Binder edits against the copper chaperone PCu(A)C

The site on PCu(A)C, a copper chaperone from a Rhodospirillales bacterium, posed a problem of mixed chemistry. Its beta strands and adjoining loops set small hydrophobic and hydroxyl side chains beside long, flexible lysines and arginines, so a partner had to cover nonpolar surface without stranding charged groups. The starting design was a 64-residue minibinder with two helices.

Target sequence: MMLRNLVLALSLLLVATPASAHAPGPGPNGGQIQHLANNAHVEVVARDNSILIYLFTPDNVPLPAEGVKATATVLSGGKPESIPLQVTGSNVMQGKGDFHAQPGMKVVLSIALPGGRPVQGRFTPLD

Starting binder sequence: SRLDKIRKTIRNILNFAAKIIKKLRDDDDDDDEDDAEEALNTIRDLLDWVYEELEEAGEEEEDD

Predicted structure:
Amino acid sequence: MMLRNLVLALSLLLVATPASAHAPGPGPNGGQIQHLANNAHVEVVARDNSILIYLFTPDNVPLPAEGVKATATVLSGGKPESIPLQVTGSNVMQGKGDFHAQPGMKVVLSIALPGGRPVQGRFTPLD
Amino acid sequence: SRLDKIRKTIRNILNFAAKIIKKLRDDDDDDDEDDAEEALNTIRDLLDWVYEELEEAGEEEEDD
Repeated sequence: MMLRNLVLALSLLLVATPASAHAPGPGPNGGQIQHLANNAHVEVVARDNSILIYLFTPDNVPLPAEGVKATATVLSGGKPESIPLQVTGSNVMQGKGDFHAQPGMKVVLSIALPGGRPVQGRFTPLD
Repeated sequence: SRLDKIRKTIRNILNFAAKIIKKLRDDDDDDDEDDAEEALNTIRDLLDWVYEELEEAGEEEEDD
């Protein structure tokens, strides 16, 4: 009786997990996506020594990266590093640094859309 | 210890901030009030974030 109810509850939680393309959380590229104050949805991906960001509208449609200014400040292994990002795809920006991507790393992204002021967001892309 | 690692991290962030401030003073070809504001906001947010981790570490040591 008790075990069956627990299994049903776990099944409901798994079904209810918001893995859909329309919700904040895990992004379509395996990173962490967040809504920022400039109304952009930004996904941050950390791989090896690289930071990638993917830009989306609030409706999760790809947003052009051209004209965007972005800098990722990475704290990994207790060492901070500023990583300017460059456009590498239609909605993609990337930069490389000397850090090692690892669980527990912190990223502060500063991003300005064309004609806008910078906004900042906190990301933990490997949590 | 985790507390020692956090103390070292704070020191590293302060050294990082000093490098950024020096670069901003030495770079006289930028329209730089916005760049300085962005850098200061980033440093402040990173320090606030690590300070939150320090508070968590203090709570864990009390539980031990």

Every structure here was modelled, and every gain, loss or tie was a computed estimate rather than a measurement.

Initially, the binder's first helix laid Thr9, Ile13 and Phe16 over the target surface around Leu75 and Pro80. Its second helix ran from Glu38, near target Pro118, to Trp49, near target Val108, and offered acidic side chains to target Arg122 and Lys106. Each variant was built on, and compared with, the best design so far.

The first variant changed Thr9 to His and Asp45 to Phe, and computed binding went down sharply. Thr9 had rested on target Leu75 and Gly78, whereas the bulkier histidine found no stable contact. Phe45 reached target Val108 and Gln120 but gave up the salt bridge to Arg122. Either edit could have been responsible.

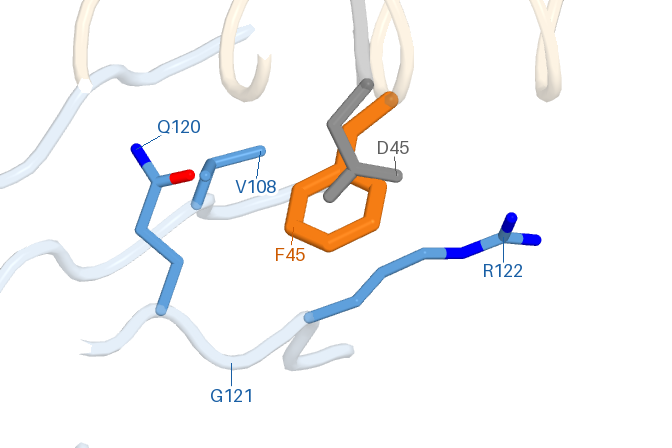
Asp45 to Phe near target Val108, Gln120 and Arg122, with the old side chain gray, the new one orange and target residues blue. These views use one predicted model apiece and draw its polar contacts as dashes; only those that persist from model to model count as bonds in the text.

Combining Arg7 to Ile, Asn41 to Asp, Trp49 to Phe and Glu62 to Ala left computed binding about the same, and the edits were not kept. The smaller ring at 49 held target Lys106, Val108 and Arg122 while releasing Phe123 and Thr124. Asp41 settled against target Gln120, and positions 7 and 62 stayed out of the interface. Added packing by binder Asp45 and Leu46 may have offset the loss of Asp45's salt bridge.

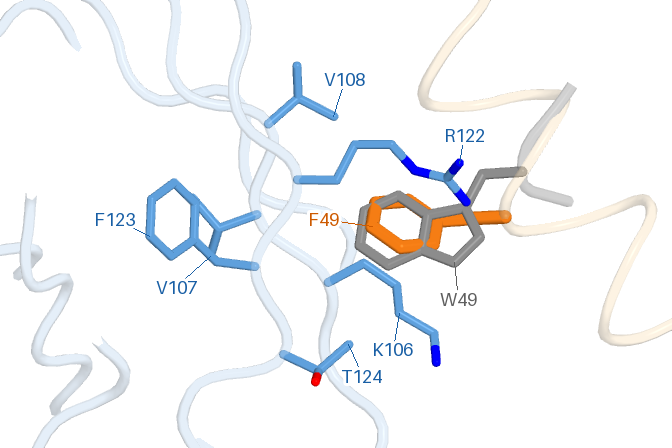
Trp49 to Phe among target Lys106, Val108, Arg122, Phe123 and Thr124.

A variant with Thr9 to Gln, Asp35 to Ser, Asp48 to Thr and Glu52 to Met was a much poorer predicted binder. It could not be placed reliably on the target, so its contacts were unknown. The edits removed both the compact threonine beside target Leu75 and the charge that had paired Glu52 with target Arg122, two plausible costs.

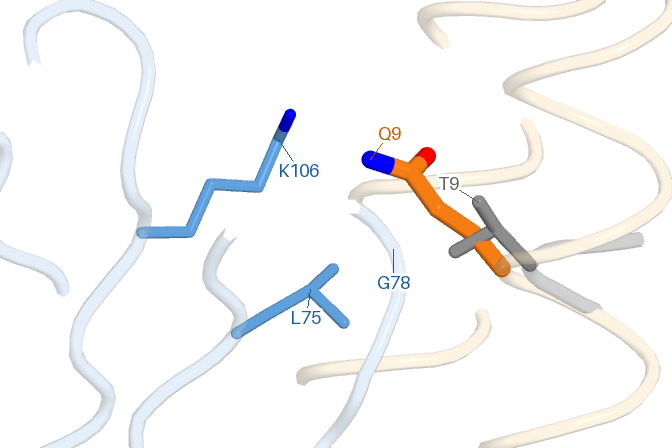
Thr9 to Gln, overlaid on the earlier pose, near target Leu75 and Gly78.

Asn12 to Leu together with Asp34 to Lys was predicted to diminish binding greatly. No dependable binding geometry emerged. Asn12 had hydrogen-bonded to the backbone of target Gly78, which a leucine side chain cannot do. Asp34 had no steady partner, although a lysine there might have been unwelcome near so basic a surface.

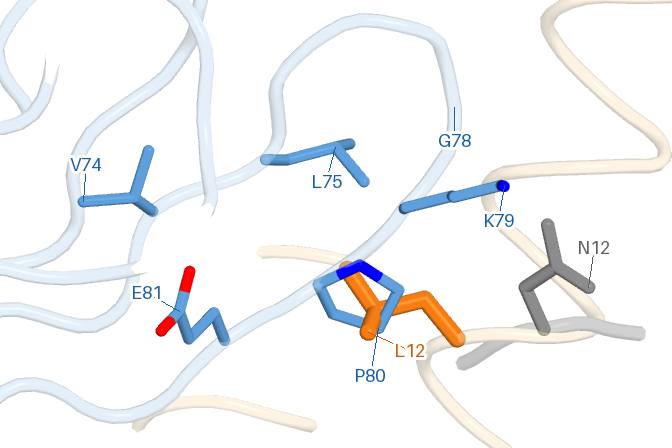
Asn12 to Leu, overlaid on the earlier pose, beside target Gly78, Lys79 and Pro80.

With Ile13 to Val, Glu38 to Gln, Asp48 to Glu and Glu52 to Leu, computed binding went down steeply. Val13 kept target Leu75 but lost Pro80. Gln38 touched only target Pro118, without the former hydrogen bonds to Ser110 and Gln120. Glu48 gained a salt bridge to target Arg122 as Leu52 lost one, an exchange that apparently could not cover the other losses.

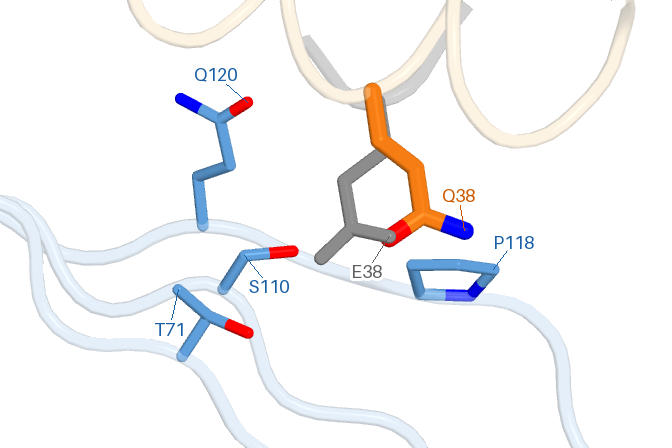
Glu38 to Gln near target Ser110, Pro118 and Gln120.

Asp30 to Ala, Glu38 to Thr, Asp45 to Gly and Glu52 to Asp gave a poorer predicted binder. Thr38 only grazed the target residues that glutamate had engaged, and Gly45 could form no salt bridge to target Arg122, though Asp52 retained its own. Position 30, in the binder's loop, made no lasting contact. Thinning two contact sites at once may have been the cost.

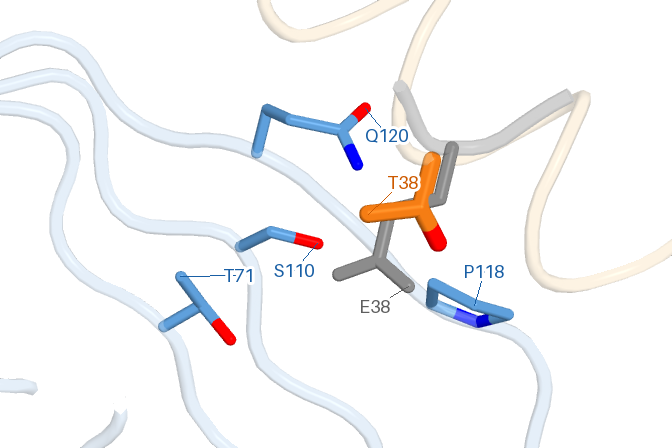
Glu38 to Thr near target Ser110, Pro118 and Gln120.

Glu38 to Val with Trp49 to Phe was predicted to boost binding, and this variant became the best design so far. Val38 traded hydrogen bonding for a simple nonpolar contact with target Pro118. Phe49 again lay against target Lys106, Val108 and Arg122, while binder Leu46 gained target Thr73. The improvement came despite lost salt bridges at binder positions 45 and 53, suggesting that close packing outweighed those charge pairs. Phe49 had earlier appeared in a neutral variant, which hinted at a role for valine without isolating it.

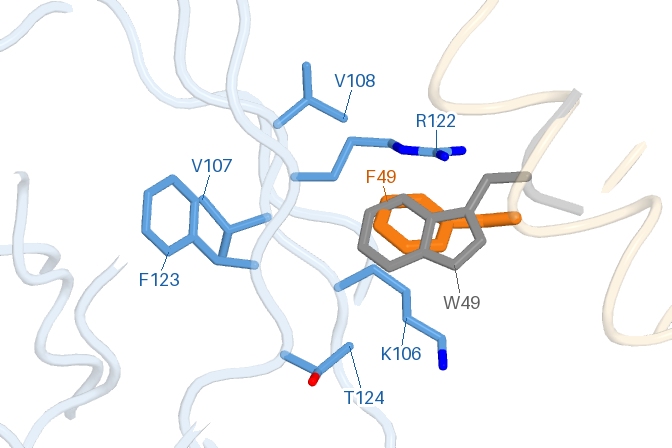
Trp49 to Phe beside target Lys106, Val108 and Arg122.

Next came Asn12 to His, Val38 to Gln, Asp45 to Gln and Phe49 to Asp, and computed binding went down by a wide margin. The model found no convincing placement. Aspartate could not supply the ring that had covered target Val108, and the edits also disturbed the binder's contact points with target Gly78 and Pro118.

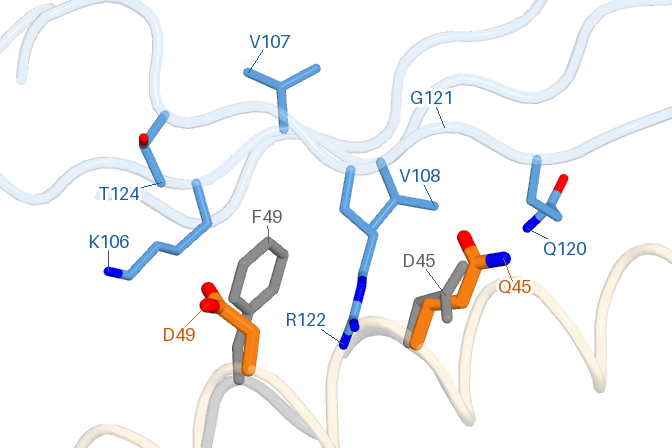
Phe49 to Asp and Asp45 to Gln, overlaid on the earlier pose, near target Lys106, Val108 and Arg122.

Lys5 to Glu, Lys8 to Ala, Asp45 to Gly and Glu53 to Asp made a better predicted binder, and all four were carried forward. Asp53 formed a salt bridge to target Lys106, which Glu53 had ceased to do. Gly45 made little contact itself, but binder Asp48 now lay against target Arg122 and Phe49 reached Thr124. Positions 5 and 8 had no stable contacts, though removing their lysines may have suited the basic site. Gly45 had also appeared in a poorer variant, so its effect was not clear on its own.

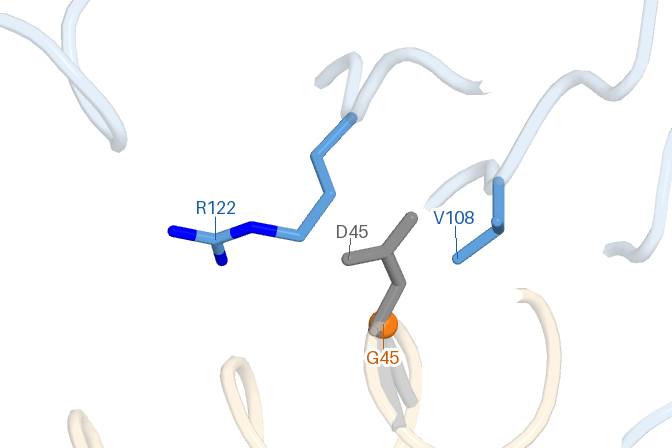
Asp45 to Gly near target Val108 and Arg122, with the old binder overlaid on the new pose.

Computed binding went down with Phe16 to Met, Asp34 to Leu, Glu37 to Arg and Glu52 to Asp. Met16 retained target Thr73, Pro80 and Ser82 but lost Glu81, Leu34 picked up target Pro118, and Asp52 still paired with target Arg122. The clearest liability was position 37, where a salt bridge to target Arg117 became a close approach of two positive charges.

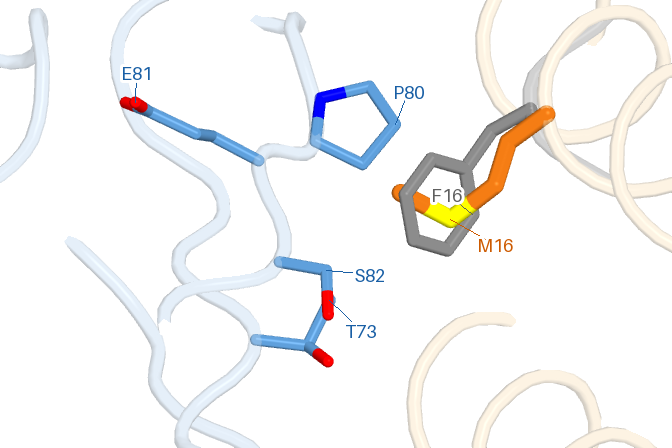
Phe16 to Met against target Thr73, Pro80, Glu81 and Ser82.

Glu33 to Asp and Asp48 to Glu had no appreciable effect on predicted binding and were not kept. Position 33 remained off the interface. The longer Glu48 added a salt bridge to its existing contact with target Arg122, but an exposed charge pair competes with water and can be worth little.

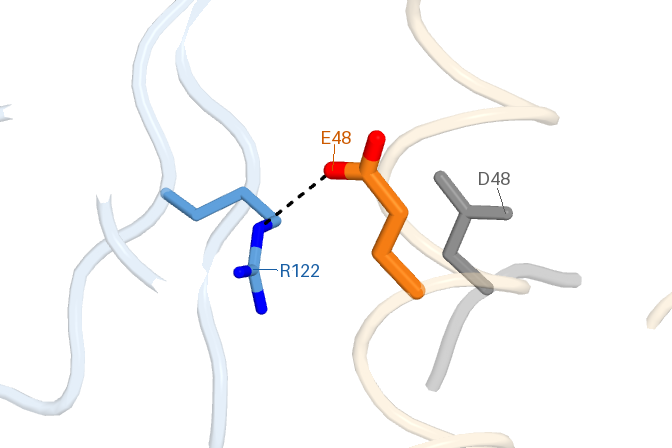
Asp48 to Glu beside target Arg122.

A variant carrying Glu37 to Asn, Thr42 to Val, Asp48 to Thr and Glu59 to Asn also left computed binding essentially level and was set aside. Asn37 lost the salt bridge to target Arg117, while Val42, similar in shape to threonine, kept target Thr73 and added Val108. Thr48 stayed on target Arg122, and Asn59 had no partner. The binder also touched target Leu14 and Thr17, outside the main site. Gains and losses may have cancelled.

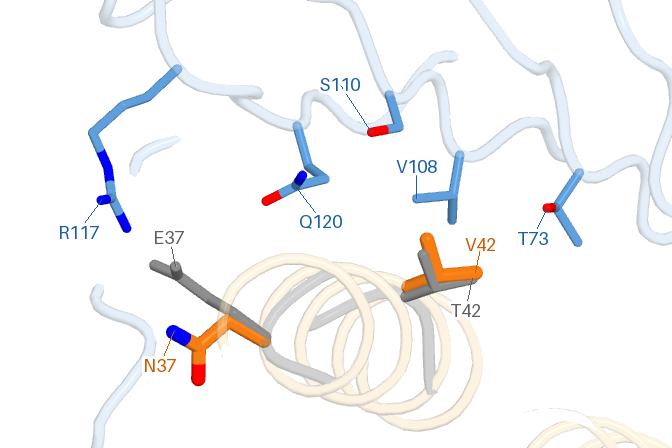
Thr42 to Val and Glu37 to Asn near target Thr73, Val108 and Arg117, with the old binder overlaid on the new pose.

Phe16 to His, Glu37 to Arg, Leu46 to Ala and Phe49 to Leu were together predicted to diminish binding severely. Leu46 had spanned target Thr73, Leu75 and Val108, whereas alanine scarcely reached Val108. Leu49 lost target Val108 and Thr124. His16 hydrogen-bonded to target Ser82 but left Thr73, and Arg37 had no partner. The likeliest explanation was a hollowed-out hydrophobic center.

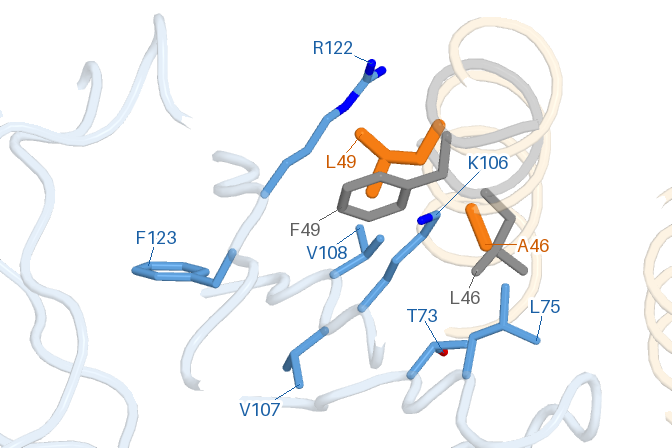
Phe49 to Leu and Leu46 to Ala near target Thr73, Leu75, Lys106 and Val108.

With Asp48 to Glu, Gly58 to Arg, Asp63 to Ala and Asp64 to Gln, computed binding went up, giving a new best design so far. Glu48 again formed a salt bridge to target Arg122, and the other three positions made no persistent contact. Because Glu48 had already appeared in a neutral variant, the contacts alone did not explain the gain. Replacing glycine and reducing the acidic charge at the binder's end may have steadied the helix.

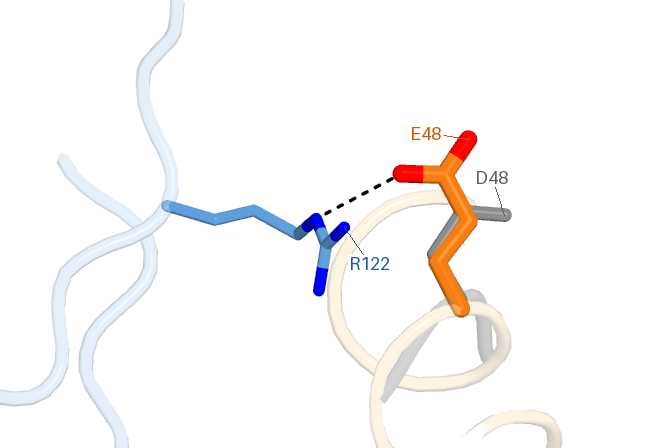
Asp48 to Glu next to target Arg122.

Ile13 to Val with Thr42 to Asn yielded a poorer predicted binder. Val13 made closer contact with target Pro80, and Asn42 hydrogen-bonded to target Thr73, Gln120 and the backbone of Thr71. However, the binder shifted, separating its Phe16, Glu37 and Val38 from target Thr73, Arg117 and Pro118, respectively. The new hydrogen bonds seemed to come at the expense of the wider fit.

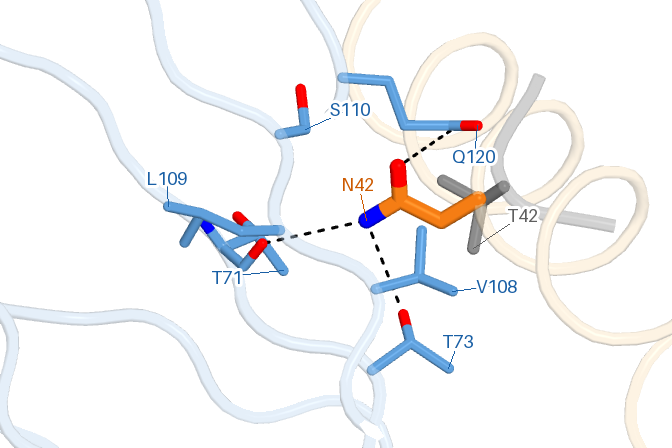
Thr42 to Asn among target Thr71, Thr73, Val108 and Gln120.

Computed binding went down heavily with Phe16 to Leu, Glu37 to Lys, Leu46 to Tyr and Phe49 to His. No trustworthy pose was obtained. Tyrosine may have crowded the space leucine filled between target Thr73, Leu75 and Val108, but both phenylalanines were also gone and a positive charge had replaced the partner of target Arg117.

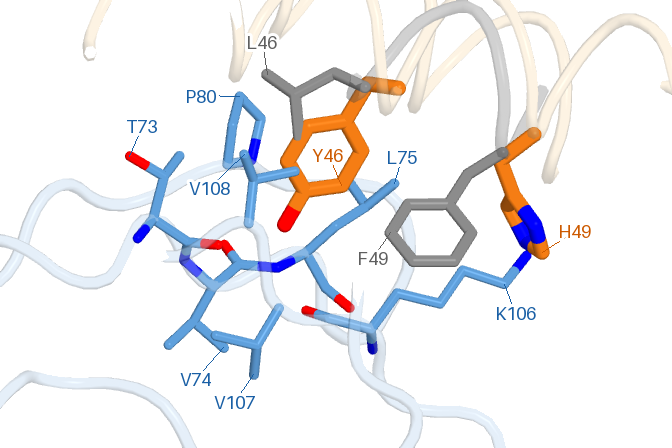
Leu46 to Tyr and Phe49 to His, overlaid on the earlier pose, near target Thr73, Leu75, Lys106 and Val108.

Phe16 to Thr, Thr42 to Leu, Gly45 to Met and Phe49 to Asp produced a far poorer predicted binder. It adopted a different pose, with Thr16 off the target, Leu42 on target Leu75, Pro80 and Val108, and Met45 against target Lys106 and Arg122. Asp49 formed a salt bridge to target Lys106. These contacts apparently could not replace the two aromatic rings.

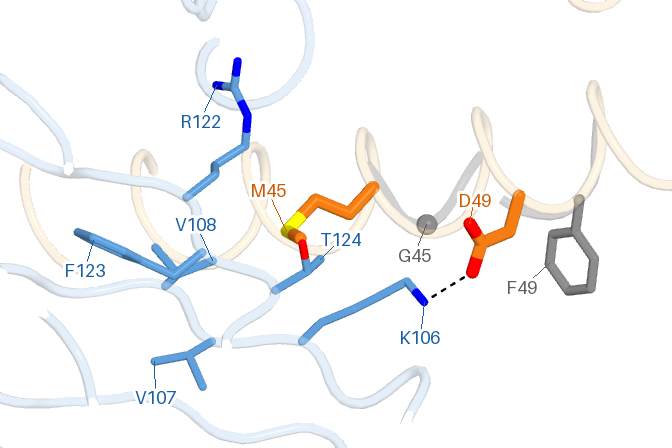
Phe49 to Asp and Gly45 to Met near target Lys106, Val108 and Arg122, with the old binder overlaid on the new pose.

The best design overall was the variant that introduced Glu48, Arg58, Ala63 and Gln64, on top of the inherited Val38, Phe49, Glu5, Ala8, Gly45 and Asp53. It was a far better predicted binder than the starting design, with a confidently modelled interface.

Final binder sequence: SRLDEIRATIRNILNFAAKIIKKLRDDDDDDDEDDAEVALNTIRGLLEFVYEDLEEAREEEEAQ

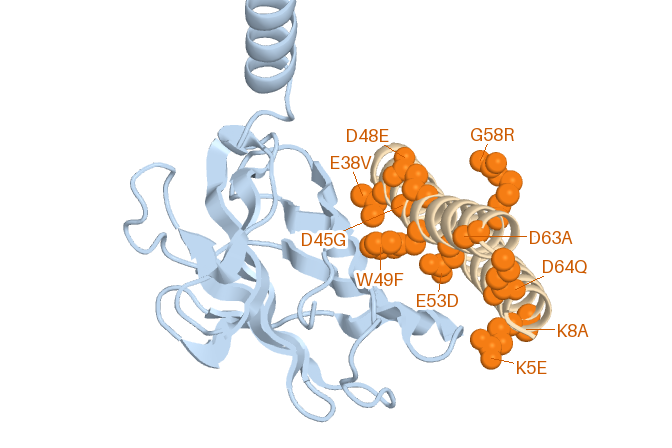
The final complex, with the target pale blue, the binder pale orange and side chains that differ from the start as orange spheres.

The predictions favored a hydrophobic center: binder Phe16 over target Thr73, Pro80 and Ser82, Leu46 across target Thr73, Leu75 and Val108, and Phe49 over target Val108 and the stems of Lys106 and Arg122. Around it they favored compact side chains, with Thr9 at target Leu75, Val38 at Pro118 and threonine or valine at binder position 42, while Asn12 and Asn41 supplied hydrogen bonds to target Gly78 and Gln120. At the rim, the best design paired acidic positions 34 and 37 with target Arg117, 48 and 52 with Arg122, and 53 with Lys106.

Since edits always came in groups, these preferences remained inferences. The predictions argued against positive charge facing target Arg117, against replacing Thr9, Asn12 or Leu46, against nonaromatic or polar side chains at binder positions 16 and 49, and against adding polar contacts at the cost of the central packing.